The only tyrosine in the target sat in a loop at the binding site, which also took in strands rich in leucine and isoleucine. The target was bacteriophage lambda head decoration protein D from Cardiobacterium, and the binder was a helical minibinder of 87 residues. All structures and binding outcomes here were predicted by a model, and none was measured in an assay.

Target sequence: MPQANILSLGINLKEAVKRGQLVSMTGELATTGSKEPIGVAQYDGKAGERIPAIALGLADITASGLAVGDGVKANAGNAEKATSTAEAFAFVHSVEGSRVEIFIK

Starting binder: DPVVLALLADPAEAVRRLRRILRNMAAALPSARPLSPKEKRFRREEEEQLRNLLREMAASPGFPPEAVRELERRFERLRRRRAEAEA

Computed backbone of the complex, before any changes:
């Protein structure tokens, strides 16, 4: 797929994150309901750094317990199965072992 | 384009999300340090991705034209402010 299939946003980090973690617009590890997820970190980063996060399109994460079609929510930067569509910021597109692709709409 | 097709499933939500994204990008605090060359490349790519997305939305009858024009105005204001800060 062409590179134009995603939108990445620069996020000013307030805390350390690892590539593939869910982040909020304020630069914190995301938790649905409080620090709402805006995207998936494309690189490891430390507090005070700016890193790109995928905010629209396909993004790779590491997770277990997810299946294709599941909605995704965040808990301290980790992806979990959403309990409702309203809670989901993304949906599981593919699963290969612990490698999961999510589609962020 | 899969992103545009996904946004067409709920155009009002798509507009709300892009409005929030542009507002947050415009309200971001100025960095205390200059952007690295890598960070400048990320910003250029971010702006190109947004420009292309807005162009696709404007060409699609599924999005309210007034809302797309508002997003385009916000995007151009953001670009102008970023260009002035680099000067």
């Amino acid at each position: 797929m062409p590179q134009a299939n995603i939108l990445s946003l620069g996020i000013n980090l307030k805390e350390a994150v690892k590539r593939g973690q869910l982040v909020s617009m304020t630069g914190e590890l995301a938790t649905t309901g409080s620090k709402e997820p805006i995207g998936v970190a494309q690189y490891d980063g430390k507090a005070g750094e700016r890193i790109p996060a995928i905010a629209l399109g396909l993004a790779d994460i590491t997770a277990s317990g997810l299946a294709v079609g599941d909605g995704v929510k965040a808990n301290a930067g980790n992806a979990e199965k959403a309990t409702s569509t309203a809670e989901a910021f993304a949906f599981v597109h593919s699963v290969e072992g612990s490698r999961v692709e999510i589609f962020i709409k | 384009d899969p992103v545009v097709l996904a946004l067409l499933a709920d155009p009002a939500e798509a507009v709300r999300r892009l409005r929030r994204i542009l507002r947050n990008m415009a309200a971001a605090l100025p960095s205390a340090r200059p952007l690295s060359p890598k960070e400048k490349r990320f910003r250029r790519e971010e702006e190109e991705q947004l420009r292309n997305l807005l162009r696709e939305m404007a060409a699609s009858p599924g999005f309210p034209p007034e809302a797309v024009r508002e997003l385009e105005r916000r995007f151009e204001r953001l670009r102008r402010r970023r260009a002035e800060a680099e000067a």

Each candidate was made from, and compared with, the best design so far, which I call the reference.

## Candidate 1: position 6

With arginine in place of Ala6, in the binder's first helix, predicted binding was about as strong as in the reference. Both side chains rested against target Phe103, so the extra length and charge apparently added little. Binder Val3 gained packing and a backbone hydrogen bond with target Ala4, but the starting design remained the reference.

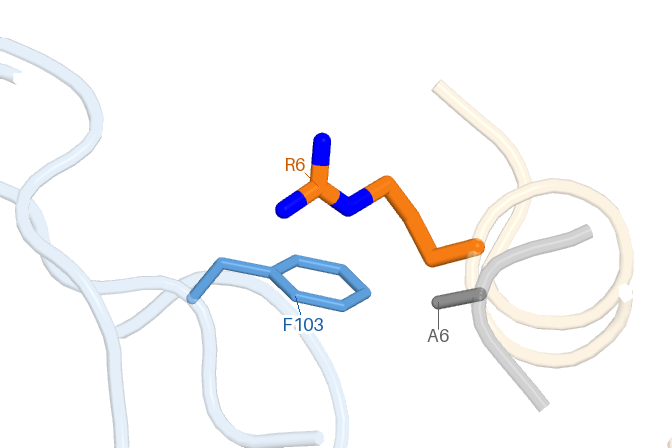
Arginine (orange) in place of binder Ala6 (gray), with target Phe103 in blue. Throughout, dashed lines are the polar contacts of just the one model drawn; the text goes by what most predictions agree on, which may be fewer bonds.

## Candidate 2: position 38

Valine in place of Lys38, in the third helix, presumably made the binder superior to the reference, going by the prediction. Neither residue kept a steady contact with the target, so the contacts did not explain the gain. The swap was carried forward.

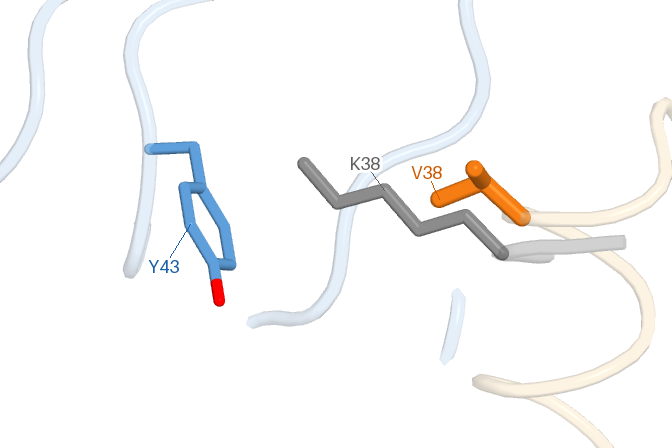
Valine in place of binder Lys38, with target Tyr43.

## Candidate 3: position 13

Histidine in place of Glu13, in the binder's second helix, was computed to be a probable improvement and was kept. The glutamate had no lasting target contact, whereas the histidine grazed target Lys105. Binder Arg17 also gained a hydrogen bond to the backbone of target Ile38, so the benefit may have been partly indirect.

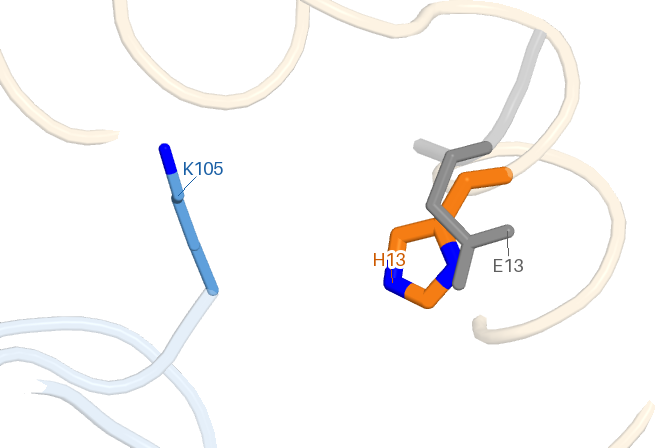
Histidine in place of binder Glu13, with target Lys105.

## Candidate 4: position 17

Lysine in place of Arg17, a turn further along that helix, brought a predicted gain in affinity. The arginine had hydrogen-bonded to the target backbone at Ile38 and Ala55. The lysine bonded to it at Ala55 and Lys105 and also lay against target Leu56. Its slimmer chain may have fitted better beside the leucine while still offering a donor to backbone carbonyls. Binder Glu39 lost a hydrogen bond to the backbone of target Arg50, but the swap joined the reference.

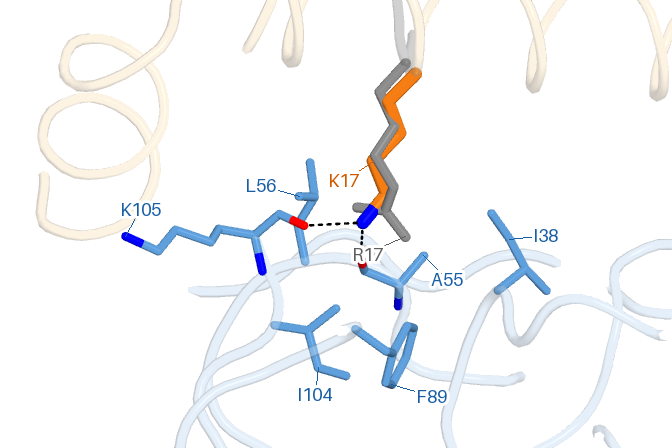
Lysine in place of binder Arg17, with target Ile38, Ala55, Leu56 and Lys105.

## Candidate 5: positions 7 and 24

Phenylalanine in place of Leu7 and leucine in place of Asn24 together rendered the binder more potent in the model. In the first helix, the old leucine had touched only target Leu56, while the ring also reached target Ile6 and Lys105. In the second helix, Leu24 met target Met25 as the asparagine had, but with a nonpolar side chain better matched to methionine.

Binder Val3 moved from target Leu56 to Ile6 and Leu58, and binder Val4 picked up target Ile6. Binder Lys17 lost its bond to target Ala55, and binder Ile21 left target Ile38. Broader hydrophobic burial was a plausible cause of the gain, though neither swap could be credited alone. Both were carried forward.

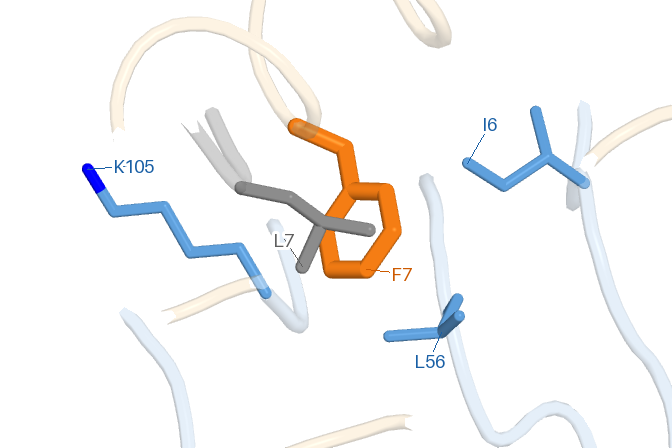
Phenylalanine in place of binder Leu7, with target Ile6, Leu56 and Lys105.

## Candidate 6: position 42

With arginine in place of Phe42, in the binder's third helix, modelled binding was far weaker than in the reference. The phenylalanine had nestled against target Tyr43 and Pro52, both rings that pair well with an aromatic face. The arginine found no steady partner, and the binder took a different pose. This suggested that the ring helped set the orientation of the whole binder, and Phe42 stayed.

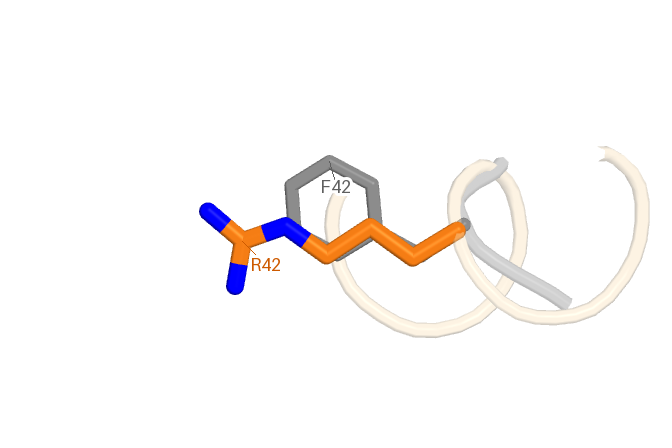
Arginine in place of binder Phe42, with the old binder laid onto the new pose.

## Candidate 7: position 7

Aspartate in place of Phe7 was predicted to make the binder far inferior to the reference. The ring's contacts with target Ile6, Leu56 and Lys105 gave way to contact with target Phe103. Binder Val4, Ala6 and Ile21 lost their packing against target Ile6, Phe103 and Leu7 respectively, although binder Lys17 regained its bond to target Ala55. A short carboxylate is costly to strip of water and probably could not cover this greasy patch. The swap was dropped.

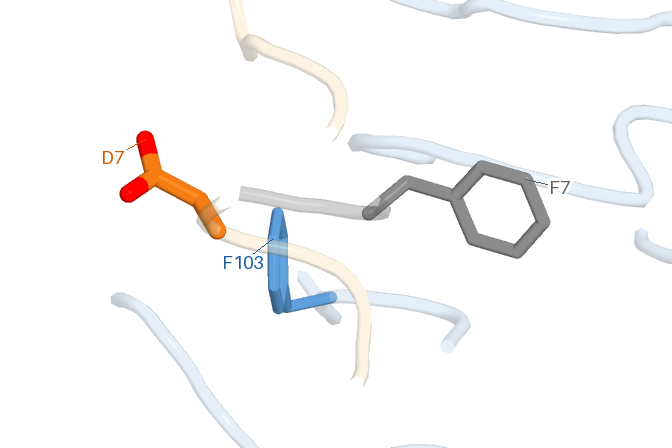
Aspartate in place of binder Phe7, with target Phe103 and the old binder laid onto the new pose.

## Candidate 8: position 3

Alanine in place of Val3, early in the binder's first helix, came out of the prediction as a probable wash. Alanine held on to target Ile6 but no longer reached target Leu58. Binder Phe7 also slipped off target Ile6, and binder Leu53 off target Leu7. Those contacts appeared dispensable, and the reference stood.

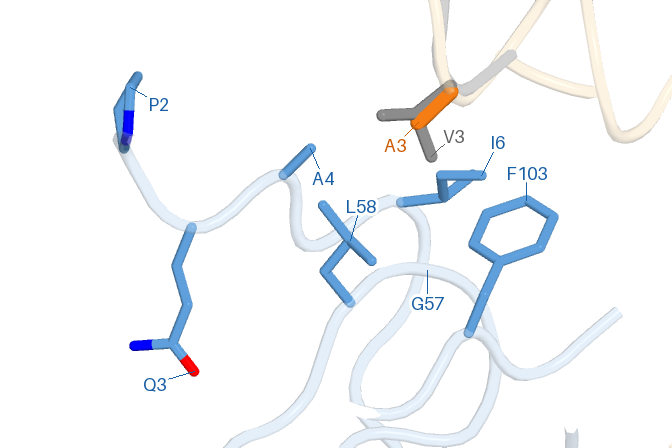
Alanine in place of binder Val3, with target residues including Ile6, Leu58 and Phe103.

## Candidate 9: position 6

Arginine in place of Ala6, now on the updated reference, gave essentially no change in predicted affinity. It kept the contact with target Phe103 and added a hydrogen bond to target His93. Binder Lys17 gained packing against target Lys105, while binder Gln49 and Leu53 lost theirs with target Ile6 and Leu7 respectively. Surface hydrogen bonds compete with water, which may be why this one bought nothing. Ala6 stayed.

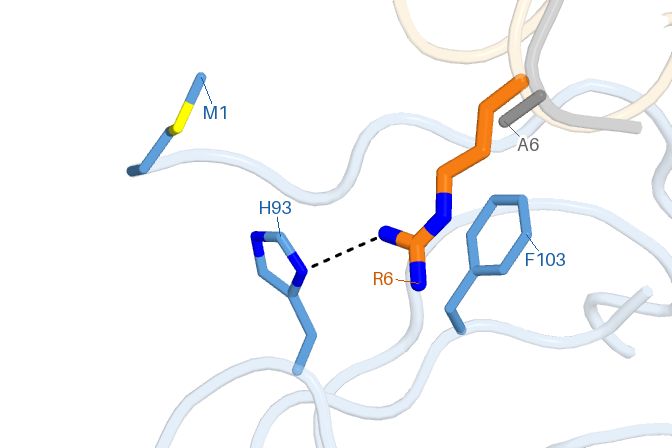
Arginine in place of binder Ala6, with target Met1, His93 and Phe103.

## Candidate 10: position 66

Glycine in place of Glu66, in the fourth helix, left the binder neither more nor less potent by prediction. Neither residue engaged the target steadily. Glycine often destabilizes helices, but no such cost showed in this outcome, and the reference was unchanged.

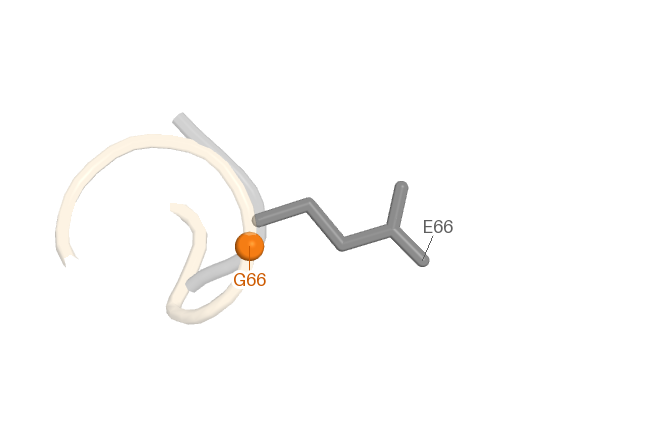
Glycine in place of binder Glu66, with no target residue close enough to draw.

## Candidate 11: positions 1 and 42

With serine in place of Asp1 and arginine in place of Phe42, the computed hold on the target was far weaker than the reference's. At the binder's N-terminus, the aspartate had only brushed target Ile6, and the serine made no steady contact. Arg42 gave up target Tyr43 and Pro52 for a glancing touch on target Arg50. The pose shifted, and binder Val3 and Phe7 lost packing. Arg42 had been very damaging alone, so it was the likelier cause. Neither swap was kept.

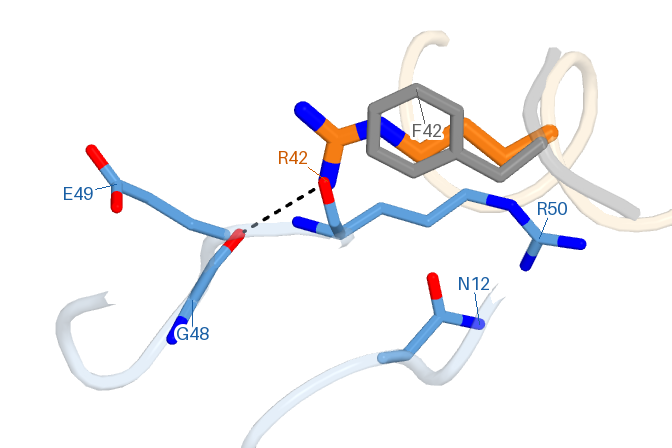
Arginine in place of binder Phe42, with target Asn12, Gly48, Glu49 and Arg50 and the old binder laid onto the new pose.

## Candidate 12: position 24

Valine in place of Leu24 presumably made the binder inferior to the reference, according to the model. Valine still met target Met25 and added target Ile38, and binder Lys17 gained packing against target Lys105. However, the binder's own Met25 parted from target Met25, and binder Leu50 from target Leu7. Valine is shorter than leucine, branches nearer the backbone and suits helices less well, any of which could have unsettled the packing. Leu24 stayed.

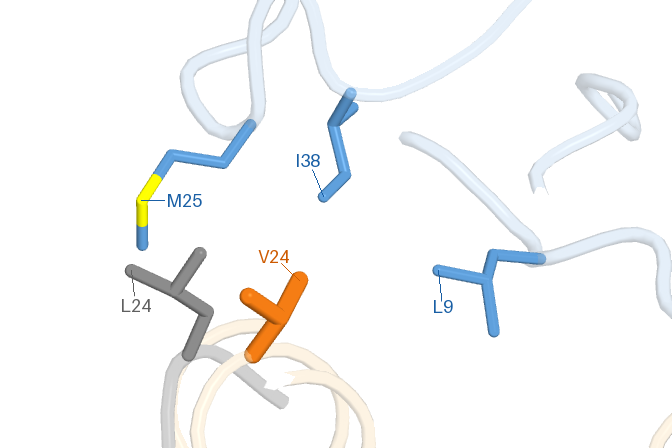
Valine in place of binder Leu24, with target Leu9, Met25 and Ile38.

## Candidate 13: positions 3 and 50

Alanine in place of Val3 with methionine in place of Leu50 was a probable wash for predicted binding. Ala3 again kept target Ile6 and lost target Leu58. In the third helix, methionine took over the leucine's contact with target Leu7, while binder Leu53 lost its own. A similarly sized hydrophobic residue seemed an adequate stand-in, but the pair was not carried forward.

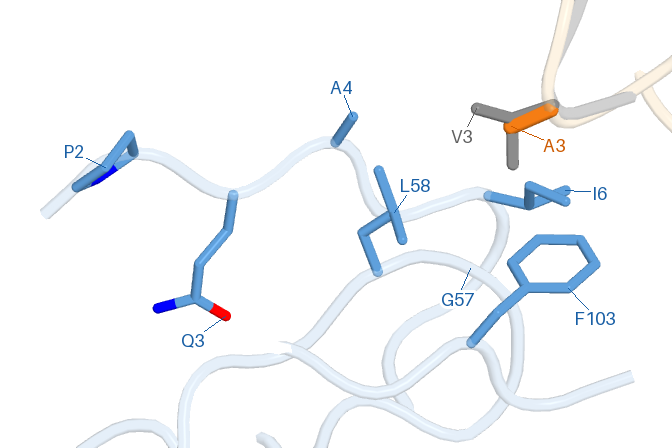
Alanine in place of binder Val3, with target residues including Ala4, Ile6 and Leu58.

## Candidate 14: positions 42 and 49

Arginine in place of Phe42 with serine in place of Gln49, both in the binder's third helix, produced a large loss in computed affinity. The glutamine had hydrogen-bonded to target Asn5 and the backbone of target Ser8 while lying along target Ile6 and Leu7. Neither new residue held a steady contact, the pose shifted, and binder Val3 and Val4 came off target Ile6. Serine was probably too short to do the glutamine's job, but its cost could not be separated from that of Arg42. Both were dropped.

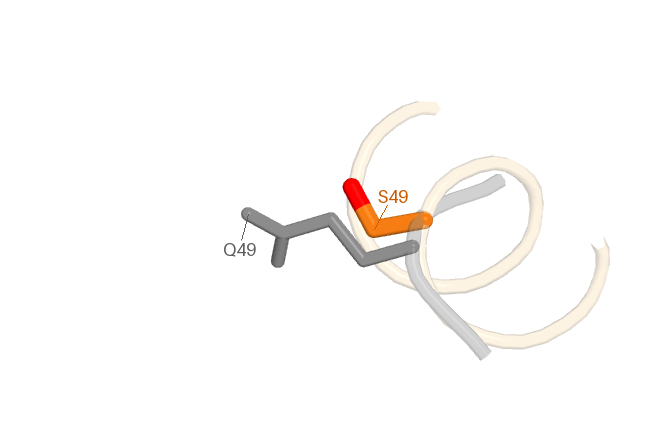
Serine in place of binder Gln49, with the old binder laid onto the new pose.

## Candidate 15: positions 17 and 21

Valine in place of Lys17 and tryptophan in place of Ile21, both in the second helix, rendered the binder far less potent in the prediction. Valine lost the lysine's contact with target Leu56 and its bond to the backbone of target Lys105. Tryptophan kept the isoleucine's partners, target Leu7, Leu9 and Leu56, and added target Ile38 and Ala55, yet binder Val3, Ala6 and Phe7 each lost packing. The missing donor, the indole's bulk or both may have been responsible. The reference stood.

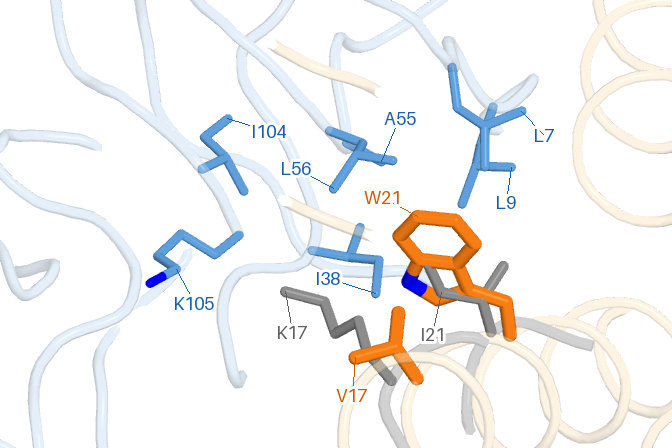
Tryptophan in place of binder Ile21 and valine in place of binder Lys17, with target Leu7, Leu9, Ile38, Leu56 and Lys105.

## Candidate 16: positions 6 and 42

With arginine in place of both Ala6 and Phe42, binding was predicted to be far weaker than in the reference. Binder Arg6 only skimmed target His93 and Phe103. This time binder Arg42 did lie against target Tyr43 and Pro52, but the pose still shifted, and binder Leu29 and Gln49 lost hydrogen bonds to target Asn12 and Asn5 respectively. Since Arg6 alone had been neutral, the likely lesson was that a flexible, charged chain could not replace the ring even when it reached the same partners. Neither swap was kept.

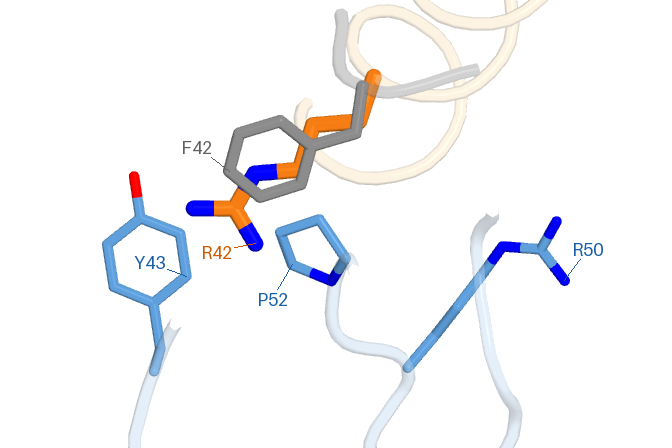
Arginine in place of binder Phe42, with target Tyr43, Arg50 and Pro52.

## Candidate 17: positions 3 and 43

Alanine in place of Val3 with glutamine in place of Arg43 was modelled as a probable wash. In the binder's third helix, Arg43 had sat near the like charge of target Arg50, which the neutral glutamine touched only lightly. Ala3 again lost target Leu58, and binder Leu53 lost target Leu7. Because Ala3 alone had been neutral, the repulsion probably cost little. The reference did not change.

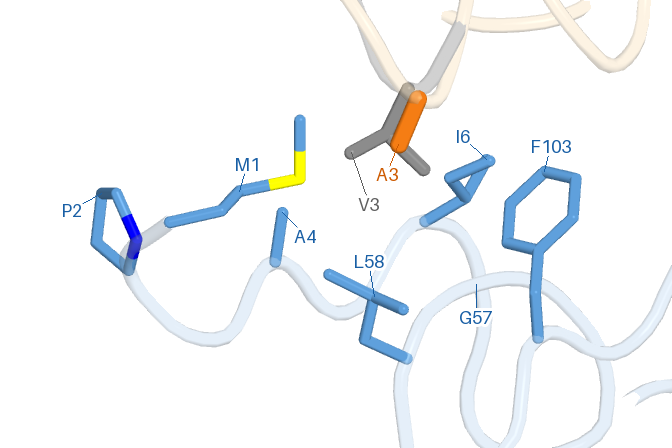
Alanine in place of binder Val3, with target residues including Ile6, Gly57 and Leu58.

## Candidate 18: position 4

Leucine in place of Val4, in the binder's first helix, made no real change to expected affinity. Both side chains leaned on target Ile6, but with leucine present, binder Phe7 and Gln49 no longer did. The larger residue may simply have redistributed the packing, and Val4 stayed.

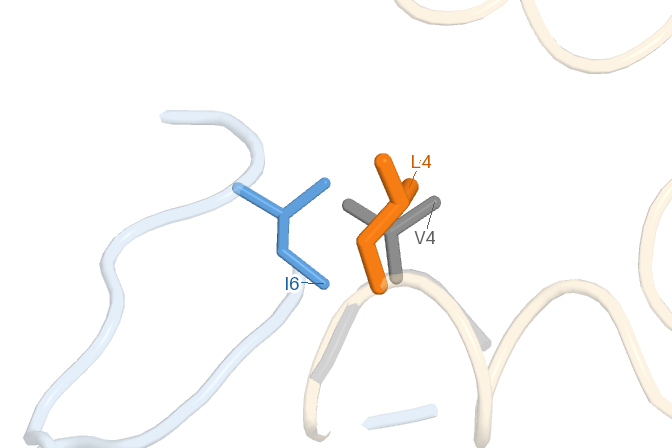
Leucine in place of binder Val4, with target Ile6.

## Candidate 19: positions 21 and 42

Arginine in place of Ile21 and histidine in place of Phe42 rendered the binder far less potent, as computed. Arg21 traded target Leu7, Leu9 and Leu56 for target Ile38, and His42 kept target Pro52 but lost target Tyr43. Binder Met25 and Leu53 lost packing too, while binder Val3 and Lys17 gained some. A charge beside the leucine cluster and a smaller, more polar ring were both plausible liabilities, but neither was tested alone. Both were dropped.

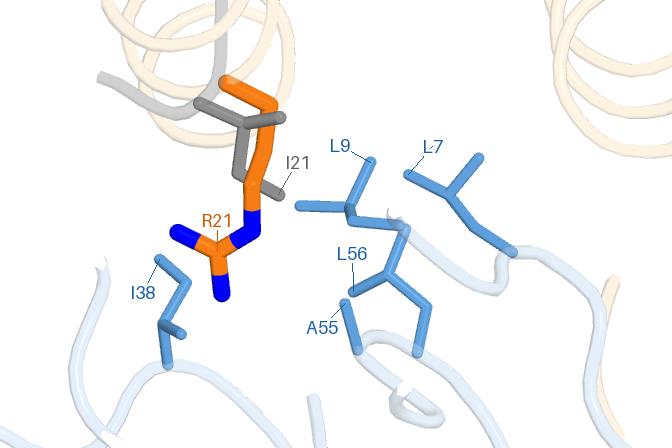
Arginine in place of binder Ile21, with target Leu7, Leu9, Ile38, Ala55 and Leu56.

## The resulting design

The best design was candidate 5, predicted to bind far better than the start and modelled with a confident interface. It carried phenylalanine in place of Leu7, histidine in place of Glu13, lysine in place of Arg17, leucine in place of Asn24 and valine in place of Lys38.

Final binder: DPVVLAFLADPAHAVRKLRRILRLMAAALPSARPLSPVEKRFRREEEEQLRNLLREMAASPGFPPEAVRELERRFERLRRRRAEAEA

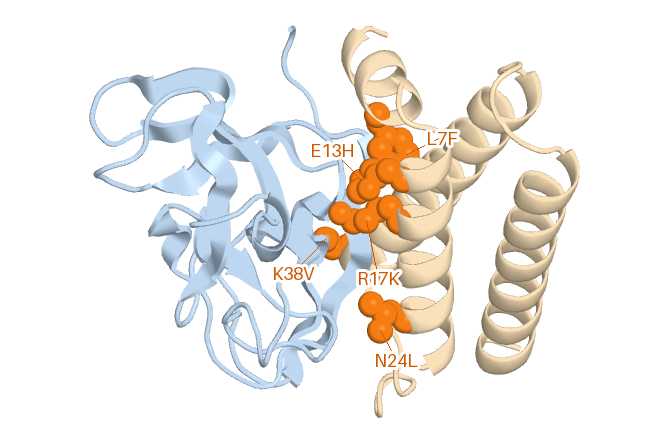
The final complex, with the target pale blue, the binder pale orange and the side chains that differ from the start as orange spheres.

The predictions favored a largely hydrophobic binder face, with Phe42 against target Tyr43 and Pro52, and Phe7 across target Ile6, Leu56 and Lys105. At binder position 24, beside target Met25, they preferred leucine to valine. Binder Ile21 covered target Leu7, Leu9 and Leu56, though it was only ever changed alongside another residue.

Near the target's C-terminal Lys105, they favored binder Lys17 over arginine and binder His13 over glutamate, and both hydrogen-bonded to that residue's backbone in the final model. Binder Glu46 and Gln49 bonded to the target backbone at Gly10 and Ser8 respectively, but their individual worth was not established. Binder Val38 was favored for no reason visible in the contacts.

The swaps tried at binder positions 3, 4, 6, 43, 50 and 66 were tolerated without predicted gain. What the predictions most clearly disfavored was arginine at binder position 42 and aspartate at 7. Less certainly, because the swaps came in pairs, they also argued against histidine at 42, a bulky or charged residue at 21, and removing the hydrogen-bond donor at 17.